Antibody variants against the Stress responsive A/B Barrel Domain

The target was the Stress responsive A/B Barrel Domain: MIKHIVMWTLKEKAEGASKKENIAKMKAMLESLEDKIEEIKAFEVGVNYNDSKAAHDLLLYSEFEDKDALARYQVHPDHVKVAEFVRAVTEDRAVVDYQL

The starting antibody Fv, numbered sequentially along each chain, was: VH: EVQLVQSGAEVKKPGSSVKVSCKASGGPLIYVTISWVRQAPGQGLEWMGGIFQLLDDYNYAQKFQGRVTITADESTSTAYMELSSLRSEDTAVYYCARLPLTPRDKKGSWGQGTLVTVSS VL: NFMLTQPHSVSESPGKTVTISCTRSSGPIEKDKIYWYQQRPGSAPTTVIYRNNQRASGVPDRFSGSIDSSSNSASLTISGLKTEDEADYYCQSRDHSLDAPVFGGGTKLTVL

Backbone model:
Amino acid sequence: MIKHIVMWTLKEKAEGASKKENIAKMKAMLESLEDKIEEIKAFEVGVNYNDSKAAHDLLLYSEFEDKDALARYQVHPDHVKVAEFVRAVTEDRAVVDYQL
Amino acid sequence: EVQLVQSGAEVKKPGSSVKVSCKASGGPLIYVTISWVRQAPGQGLEWMGGIFQLLDDYNYAQKFQGRVTITADESTSTAYMELSSLRSEDTAVYYCARLPLTPRDKKGSWGQGTLVTVSS
Amino acid sequence: NFMLTQPHSVSESPGKTVTISCTRSSGPIEKDKIYWYQQRPGSAPTTVIYRNNQRASGVPDRFSGSIDSSSNSASLTISGLKTEDEADYYCQSRDHSLDAPVFGGGTKLTVL
């Protein structure tokens, strides 16, 4: 099982909307993928509640059967569509991919 | 959570159209996928189509292609399903539903249903 | 695309256990998540099991879901059967080629 963890910070304004509005949009778009992409074995989108200097705004926790499943997920047409919005509204991105 | 309330029952003549509304409360409609499912008397559940407005994502069951139109109005938080060229076999209860997709959405939501009767 | 086949009806006495099957016609049952809905007469469906085996909020522990690869089927099991469990039950999955949900034909549960 591969774990794919992503954290983002969002721009204060982007795509005609505030950070707060874009967090809600991004969360809804990411969550819509879980039903559409069969490779996803677990999927959770978290919104940060605790304001600190190290804090990010949004987290994705996801699981895939293997590295090939993760690769198919990343090129899936629905993921690509969501990723375009994510890139437009985010400032920074951090990723950890691991397996135990 | 998100609650779905539908428009009232309708009686229609063959060849006419019906437009059923589905108003969402407890959260904005644009953040959820809304499905339309019908059930003829004594029959099972039949998916008609759905909409996810944020991605402009529309999908219709092949059986209804060309007769069904699904729309949404963000300003009123209301989804609509319009079925044209009605026949007697279109007599059914029509549901809007937010089907469960994630562990956090353990119940989903279904509207109360709208009975559409097609008779001469 | 595929179909989900359920028995038309099942019956059992109060206090006993009933199992309702949901068999996938093509492709492995474990490929896509299985959901179960309860529908009482005159009411909208409600979710009892989501994602194969997880109970929806407020659903009693006596409801459980399982997957069996050897029979290519999902099952809804109701133990300690109560008269209030008398309803129609539907399984549902997703056909990713159609980007659409697929419903089973439904099973009428009678509690005698």

All structures and effects on binding described here were inferred by computation, and none was observed in an experiment.

Heavy T102R came out behind the starting design in the prediction. The threonine, in CDR-H3, had rested against target E34, whereas the arginine variant could not be placed reliably. A positive residue beside a glutamate looks attractive on paper, but this long side chain may have lacked room. The starting design remained the baseline.

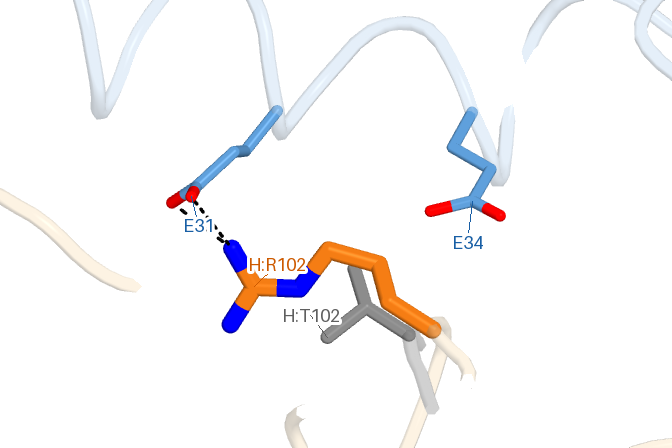
Heavy T102R is shown with the old side chain in gray, the new one in orange, and target E31 and E34 in blue. Dashes in these pictures mark polar contacts in a single prediction; the discussion ignores those that don't recur across predictions.

With light D32H, predicted affinity rose sharply. The aspartate in CDR-L1 had put a negative charge near target E38, while the largely neutral histidine only grazed that residue, so relief of repulsion was a likely cause. The surroundings shifted too: light K33 gained packing and a backbone hydrogen bond at target E34, heavy P100 replaced heavy L101 against target D35, and light R94 lost its hydrogen bond to the target D35 backbone. This variant became the baseline.

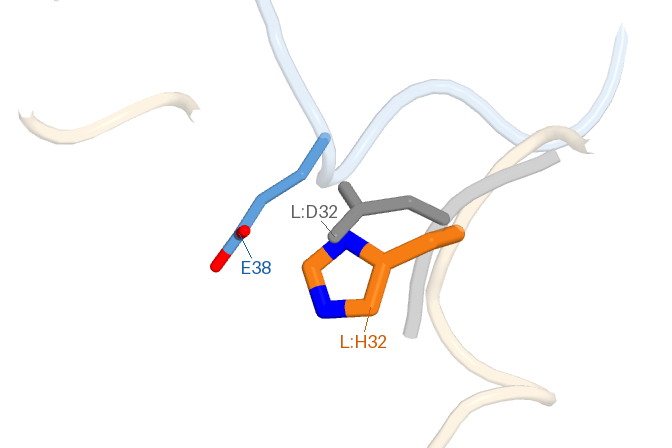
Light D32H is shown beside target E38.

Heavy L54V came out far behind in the prediction and was dropped. The leucine in CDR-H2 had lain against K25 and M29 on a target helix, and with valine the model gave no dependable arrangement. Valine is also hydrophobic, but it is shorter and branches closer to the backbone, which suggests that this site needed leucine's reach and shape.

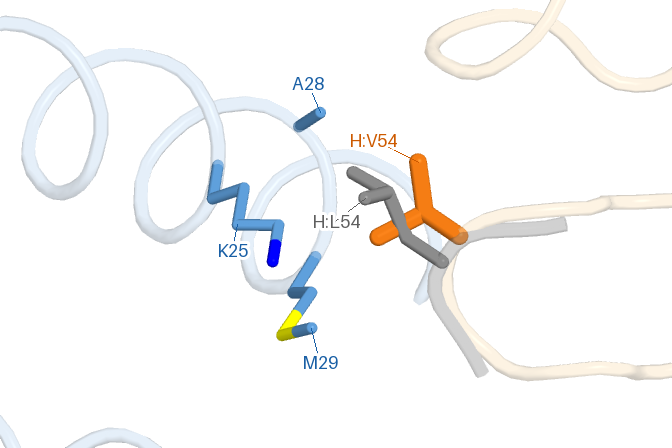
Heavy L54V appears with target K25, A28 and M29.

Light K31N left predicted affinity about level. In this baseline the CDR-L1 lysine only brushed target E38 and K41, and the asparagine did the same, so there was probably little to lose. Light H96 gained hydrogen bonds to target E38 and the target D35 backbone, without evident benefit. The lysine stayed.

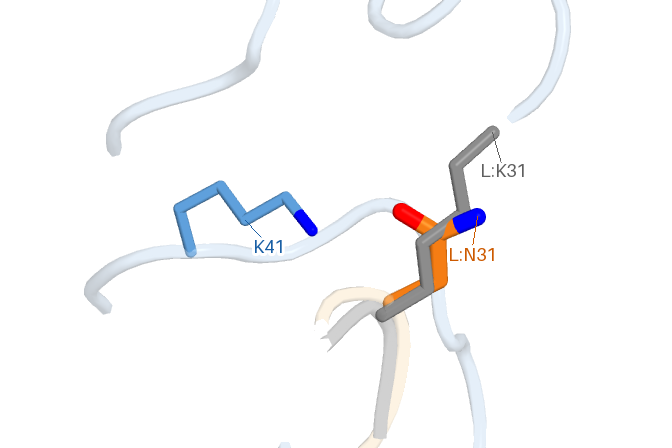
Light K31N is drawn near target K41.

The prediction put light Y35H roughly even with the baseline. The tyrosine in CDR-L1 had formed a hydrogen bond with target D35, which the shorter histidine scarcely reached. That bond apparently contributed little overall, as can happen when water would satisfy the same polar groups. The edit was not kept.

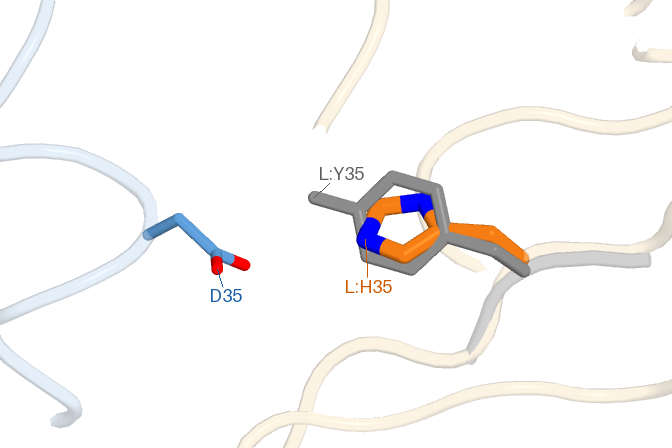
Light Y35H is shown with target D35.

Predicted affinity rose with light P101L. The proline in CDR-L3 had made no persistent contact with the target, and the leucine only skimmed target D35, so direct contact explained little. Elsewhere, heavy L101 took over from heavy P100 against target D35, heavy T102 settled on target E31, and heavy R104 was no longer near the like charge of target K27. Light H96 also moved its hydrogen bond from the backbone of target K36 to that of D35. Replacing a rigid proline may have let the loops seat better. The edit joined light D32H in the baseline.

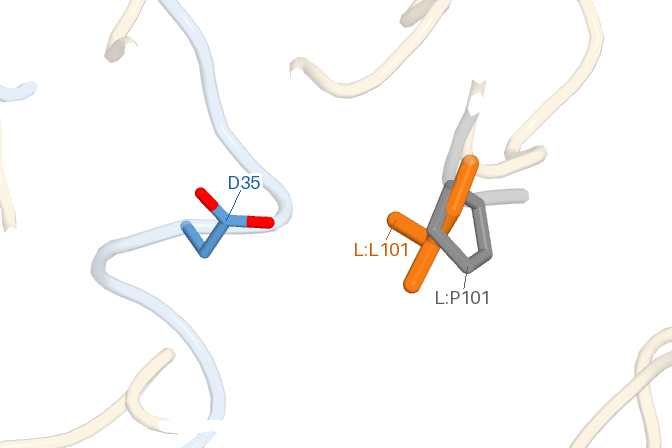
Light P101L appears alongside target D35.

Heavy Y31F made no appreciable difference to predicted affinity. Both rings lay against target A24, K25 and A28 from this CDR-H1 position. Because phenylalanine is tyrosine without the hydroxyl, the comparison suggested that the hydroxyl was dispensable on this largely nonpolar patch. The baseline kept its tyrosine.

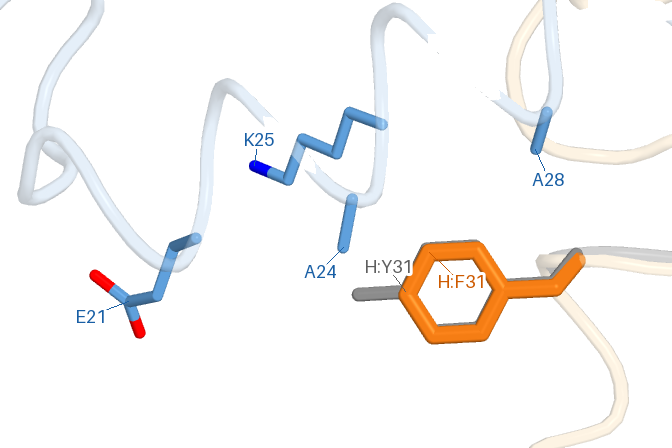
Heavy Y31F is drawn with target E21, A24, K25 and A28.

Heavy R104S came out ahead in the prediction. This CDR-H3 arginine had formed a salt bridge with target E31 in the starting design, but in the current baseline it made only glancing contact with target A24, A28 and E31. Serine hydrogen-bonded to target E31, and the neighboring heavy P103 gained contact with target F43. A small polar residue probably let the loop fit more closely than a long, loosely engaged one. The edit was carried into the baseline.

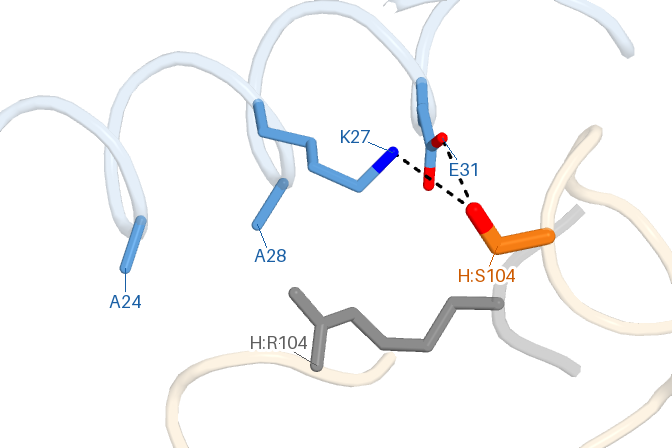
Heavy R104S is shown among target A24, K27, A28 and E31.

Predicted affinity fell with heavy F52V. The CDR-H2 phenylalanine had covered target A28, M29 and S32, whereas valine kept only a faint contact with S32. Heavy Y31 also lost target A24, and heavy L55 no longer packed against target M29 and K81. New contacts of heavy L54 with target A28 and heavy L55 with target K36 did not compensate. The large ring seemed both to cover the helix and to support its neighbors, and it was retained.

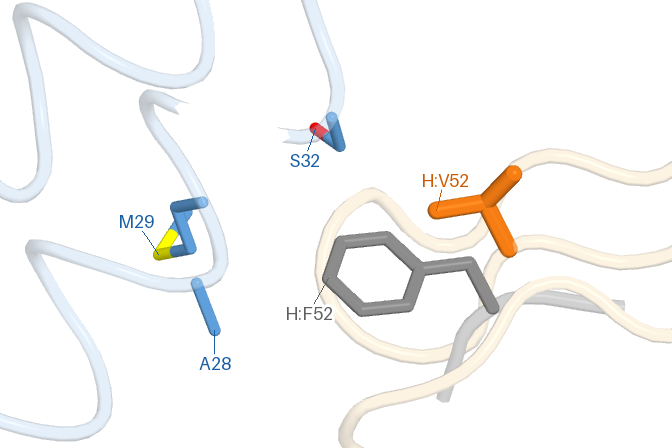
Heavy F52V appears with target A28, M29 and S32.

Heavy D57N came out neither ahead nor behind in the prediction. The aspartate in CDR-H2 had formed a salt bridge with target K36 while sitting near the negative target D78. Asparagine gave up both the attraction and the repulsion, and hydrogen-bonded to target D78 and K81 instead. These changes plausibly canceled out, and the baseline was unchanged.

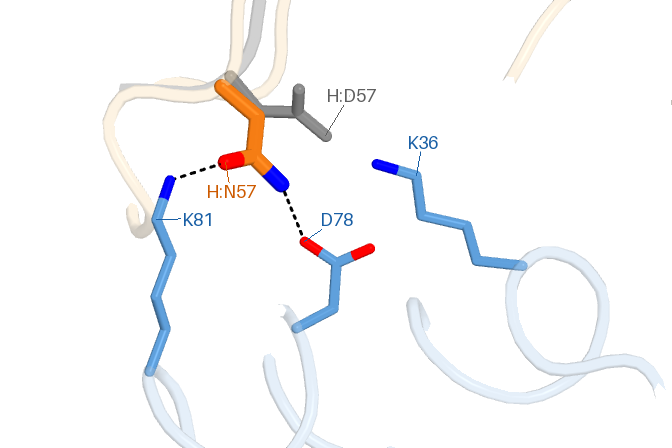
Heavy D57N is drawn beside target K36, D78 and K81.

Light K33I fell behind the baseline in the prediction. The CDR-L1 lysine had lain along target E34 and donated hydrogen bonds to the backbone of target E34 and I40. Isoleucine has no side-chain donor and hardly met target E34 and D35, while heavy P103 lost its packing against target E34 and F43. The lysine may have been fastening this part of the interface, and it stayed.

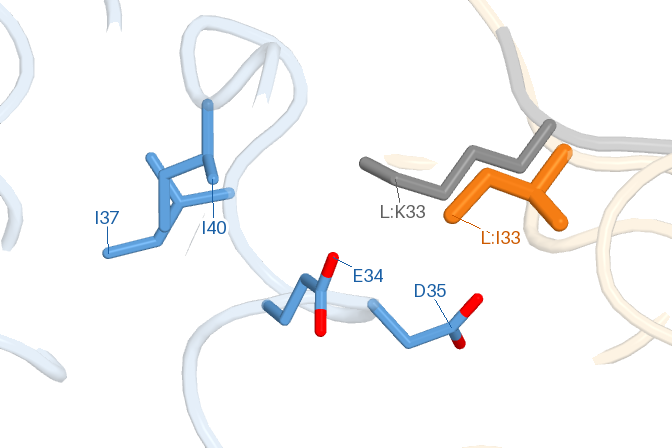
Light K33I is shown with target E34, D35, I37 and I40.

With light R94Y, predicted affinity fell steeply. The CDR-L3 arginine had held target D35 through a salt bridge and a backbone hydrogen bond. Tyrosine preserved the packing against target D35 and K36 but made neither polar interaction. Heavy L101 also lost target D35 and heavy P103 lost target E34 and F43, although light R51 gained packing against target E34. Pairing with the aspartate apparently outweighed the cost of having arginine near the positive target K36. The edit was discarded.

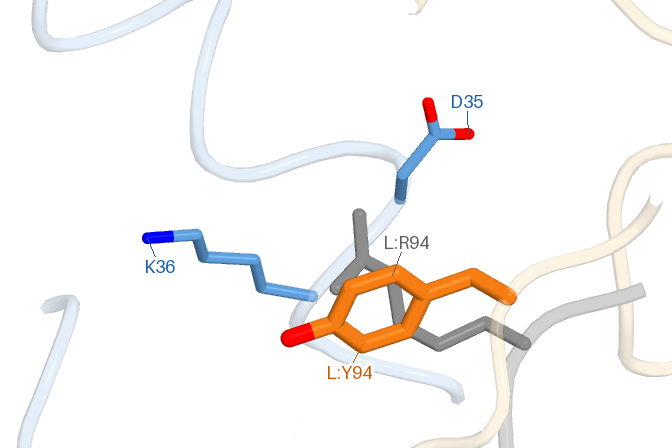
Light R94Y appears next to target D35 and K36.

Light H96N came out behind in the prediction and was not adopted. The histidine in CDR-L3 had spread across target K36, I37 and E38 and hydrogen-bonded to the target D35 backbone. Asparagine engaged only target E38, by packing and a hydrogen bond. Light D99 also lost its salt bridge with target K36, although the like-charge pairings of light R94 with target K36 and light D99 with target D78 disappeared too. The ring's broader coverage probably mattered more than the new hydrogen bond.

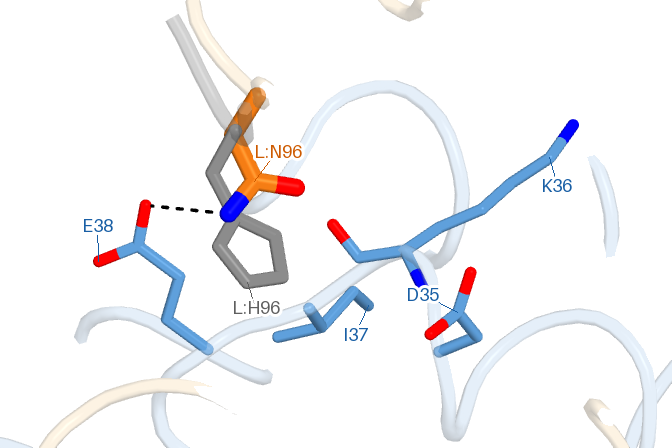
Light H96N is drawn with target D35, K36, I37 and E38.

Predicted affinity held about steady with light P28S. Neither proline nor serine made lasting contact with the target from this CDR-L1 position, which likely explained the tolerance. Light R51 gained packing against target E34 to no clear effect, and the proline stayed in the baseline.

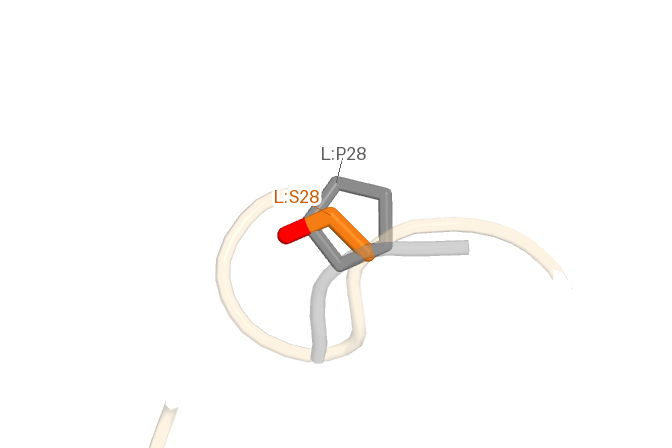
Light P28S is shown with no target residue close enough to be drawn.

For light K33L, predicted affinity fell. Leucine lost the lysine's hydrogen bonds to the backbone of target E34 and I40 and merely grazed target E34 and D35. Heavy P103 lost target F43, and heavy D57 was no longer near the like charge of target D78. Since leucine and isoleucine both fared worse despite their different branching, the missing amino group was the likelier cause. The edit was set aside.

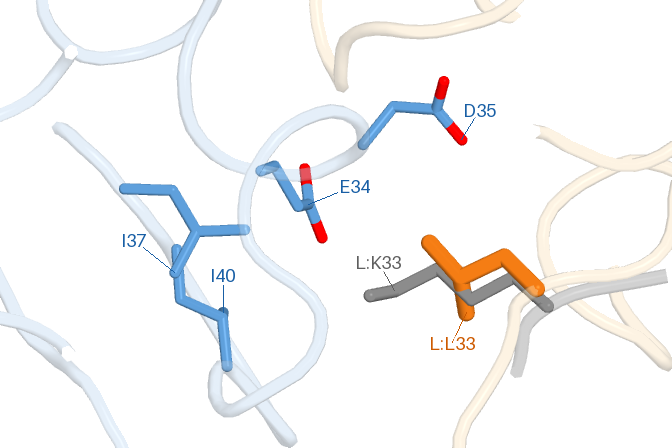
Light K33L appears with target E34, D35, I37 and I40.

The best design overall carried light D32H/P101L and heavy R104S. It came out far ahead of the starting design in the prediction, with a confidently modeled interface. Its sequence was: VH: EVQLVQSGAEVKKPGSSVKVSCKASGGPLIYVTISWVRQAPGQGLEWMGGIFQLLDDYNYAQKFQGRVTITADESTSTAYMELSSLRSEDTAVYYCARLPLTPSDKKGSWGQGTLVTVSS VL: NFMLTQPHSVSESPGKTVTISCTRSSGPIEKHKIYWYQQRPGSAPTTVIYRNNQRASGVPDRFSGSIDSSSNSASLTISGLKTEDEADYYCQSRDHSLDALVFGGGTKLTVL

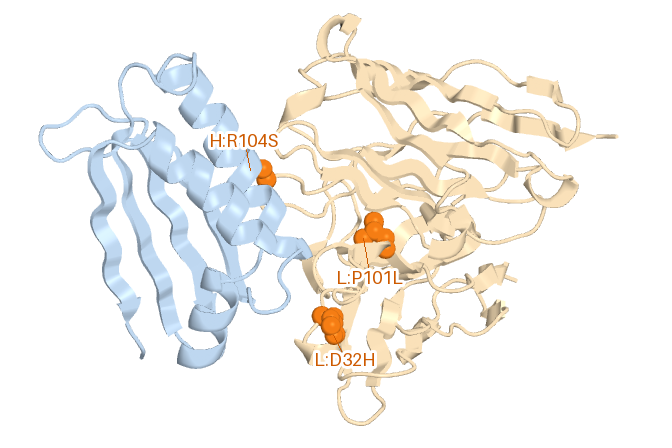
The whole final complex is shown with the target in pale blue, the binder in pale orange, and the side chains of light D32H/P101L and heavy R104S as orange spheres.

Taken together, the predictions favored substantial nonpolar side chains over target A24, K25, A28, M29 and S32. That meant an aromatic ring at heavy 52 and leucine at heavy 54, with valine unfavorable at both, while either tyrosine or phenylalanine served at heavy 31. Heavy L55 extended this patch to target K81 and V82, though it was never varied.

Along the acidic stretch of target E34, D35 and E38, the predictions favored side chains able to donate hydrogen bonds to the target backbone: lysine at light 33, histidine at light 96 and especially arginine at light 94, which also paired with the charge of target D35. They disfavored aliphatic residues at light 33, tyrosine at light 94, asparagine at light 96 and a negative charge at light 32. Leucine was preferred to proline at light 101, probably through its effect on neighboring residues.

The acidic surface did not make positive charge welcome everywhere. Near target E31 and E34, the predictions favored small hydroxyl-bearing residues, threonine at heavy 102 and serine at heavy 104, and argued against arginine at either position.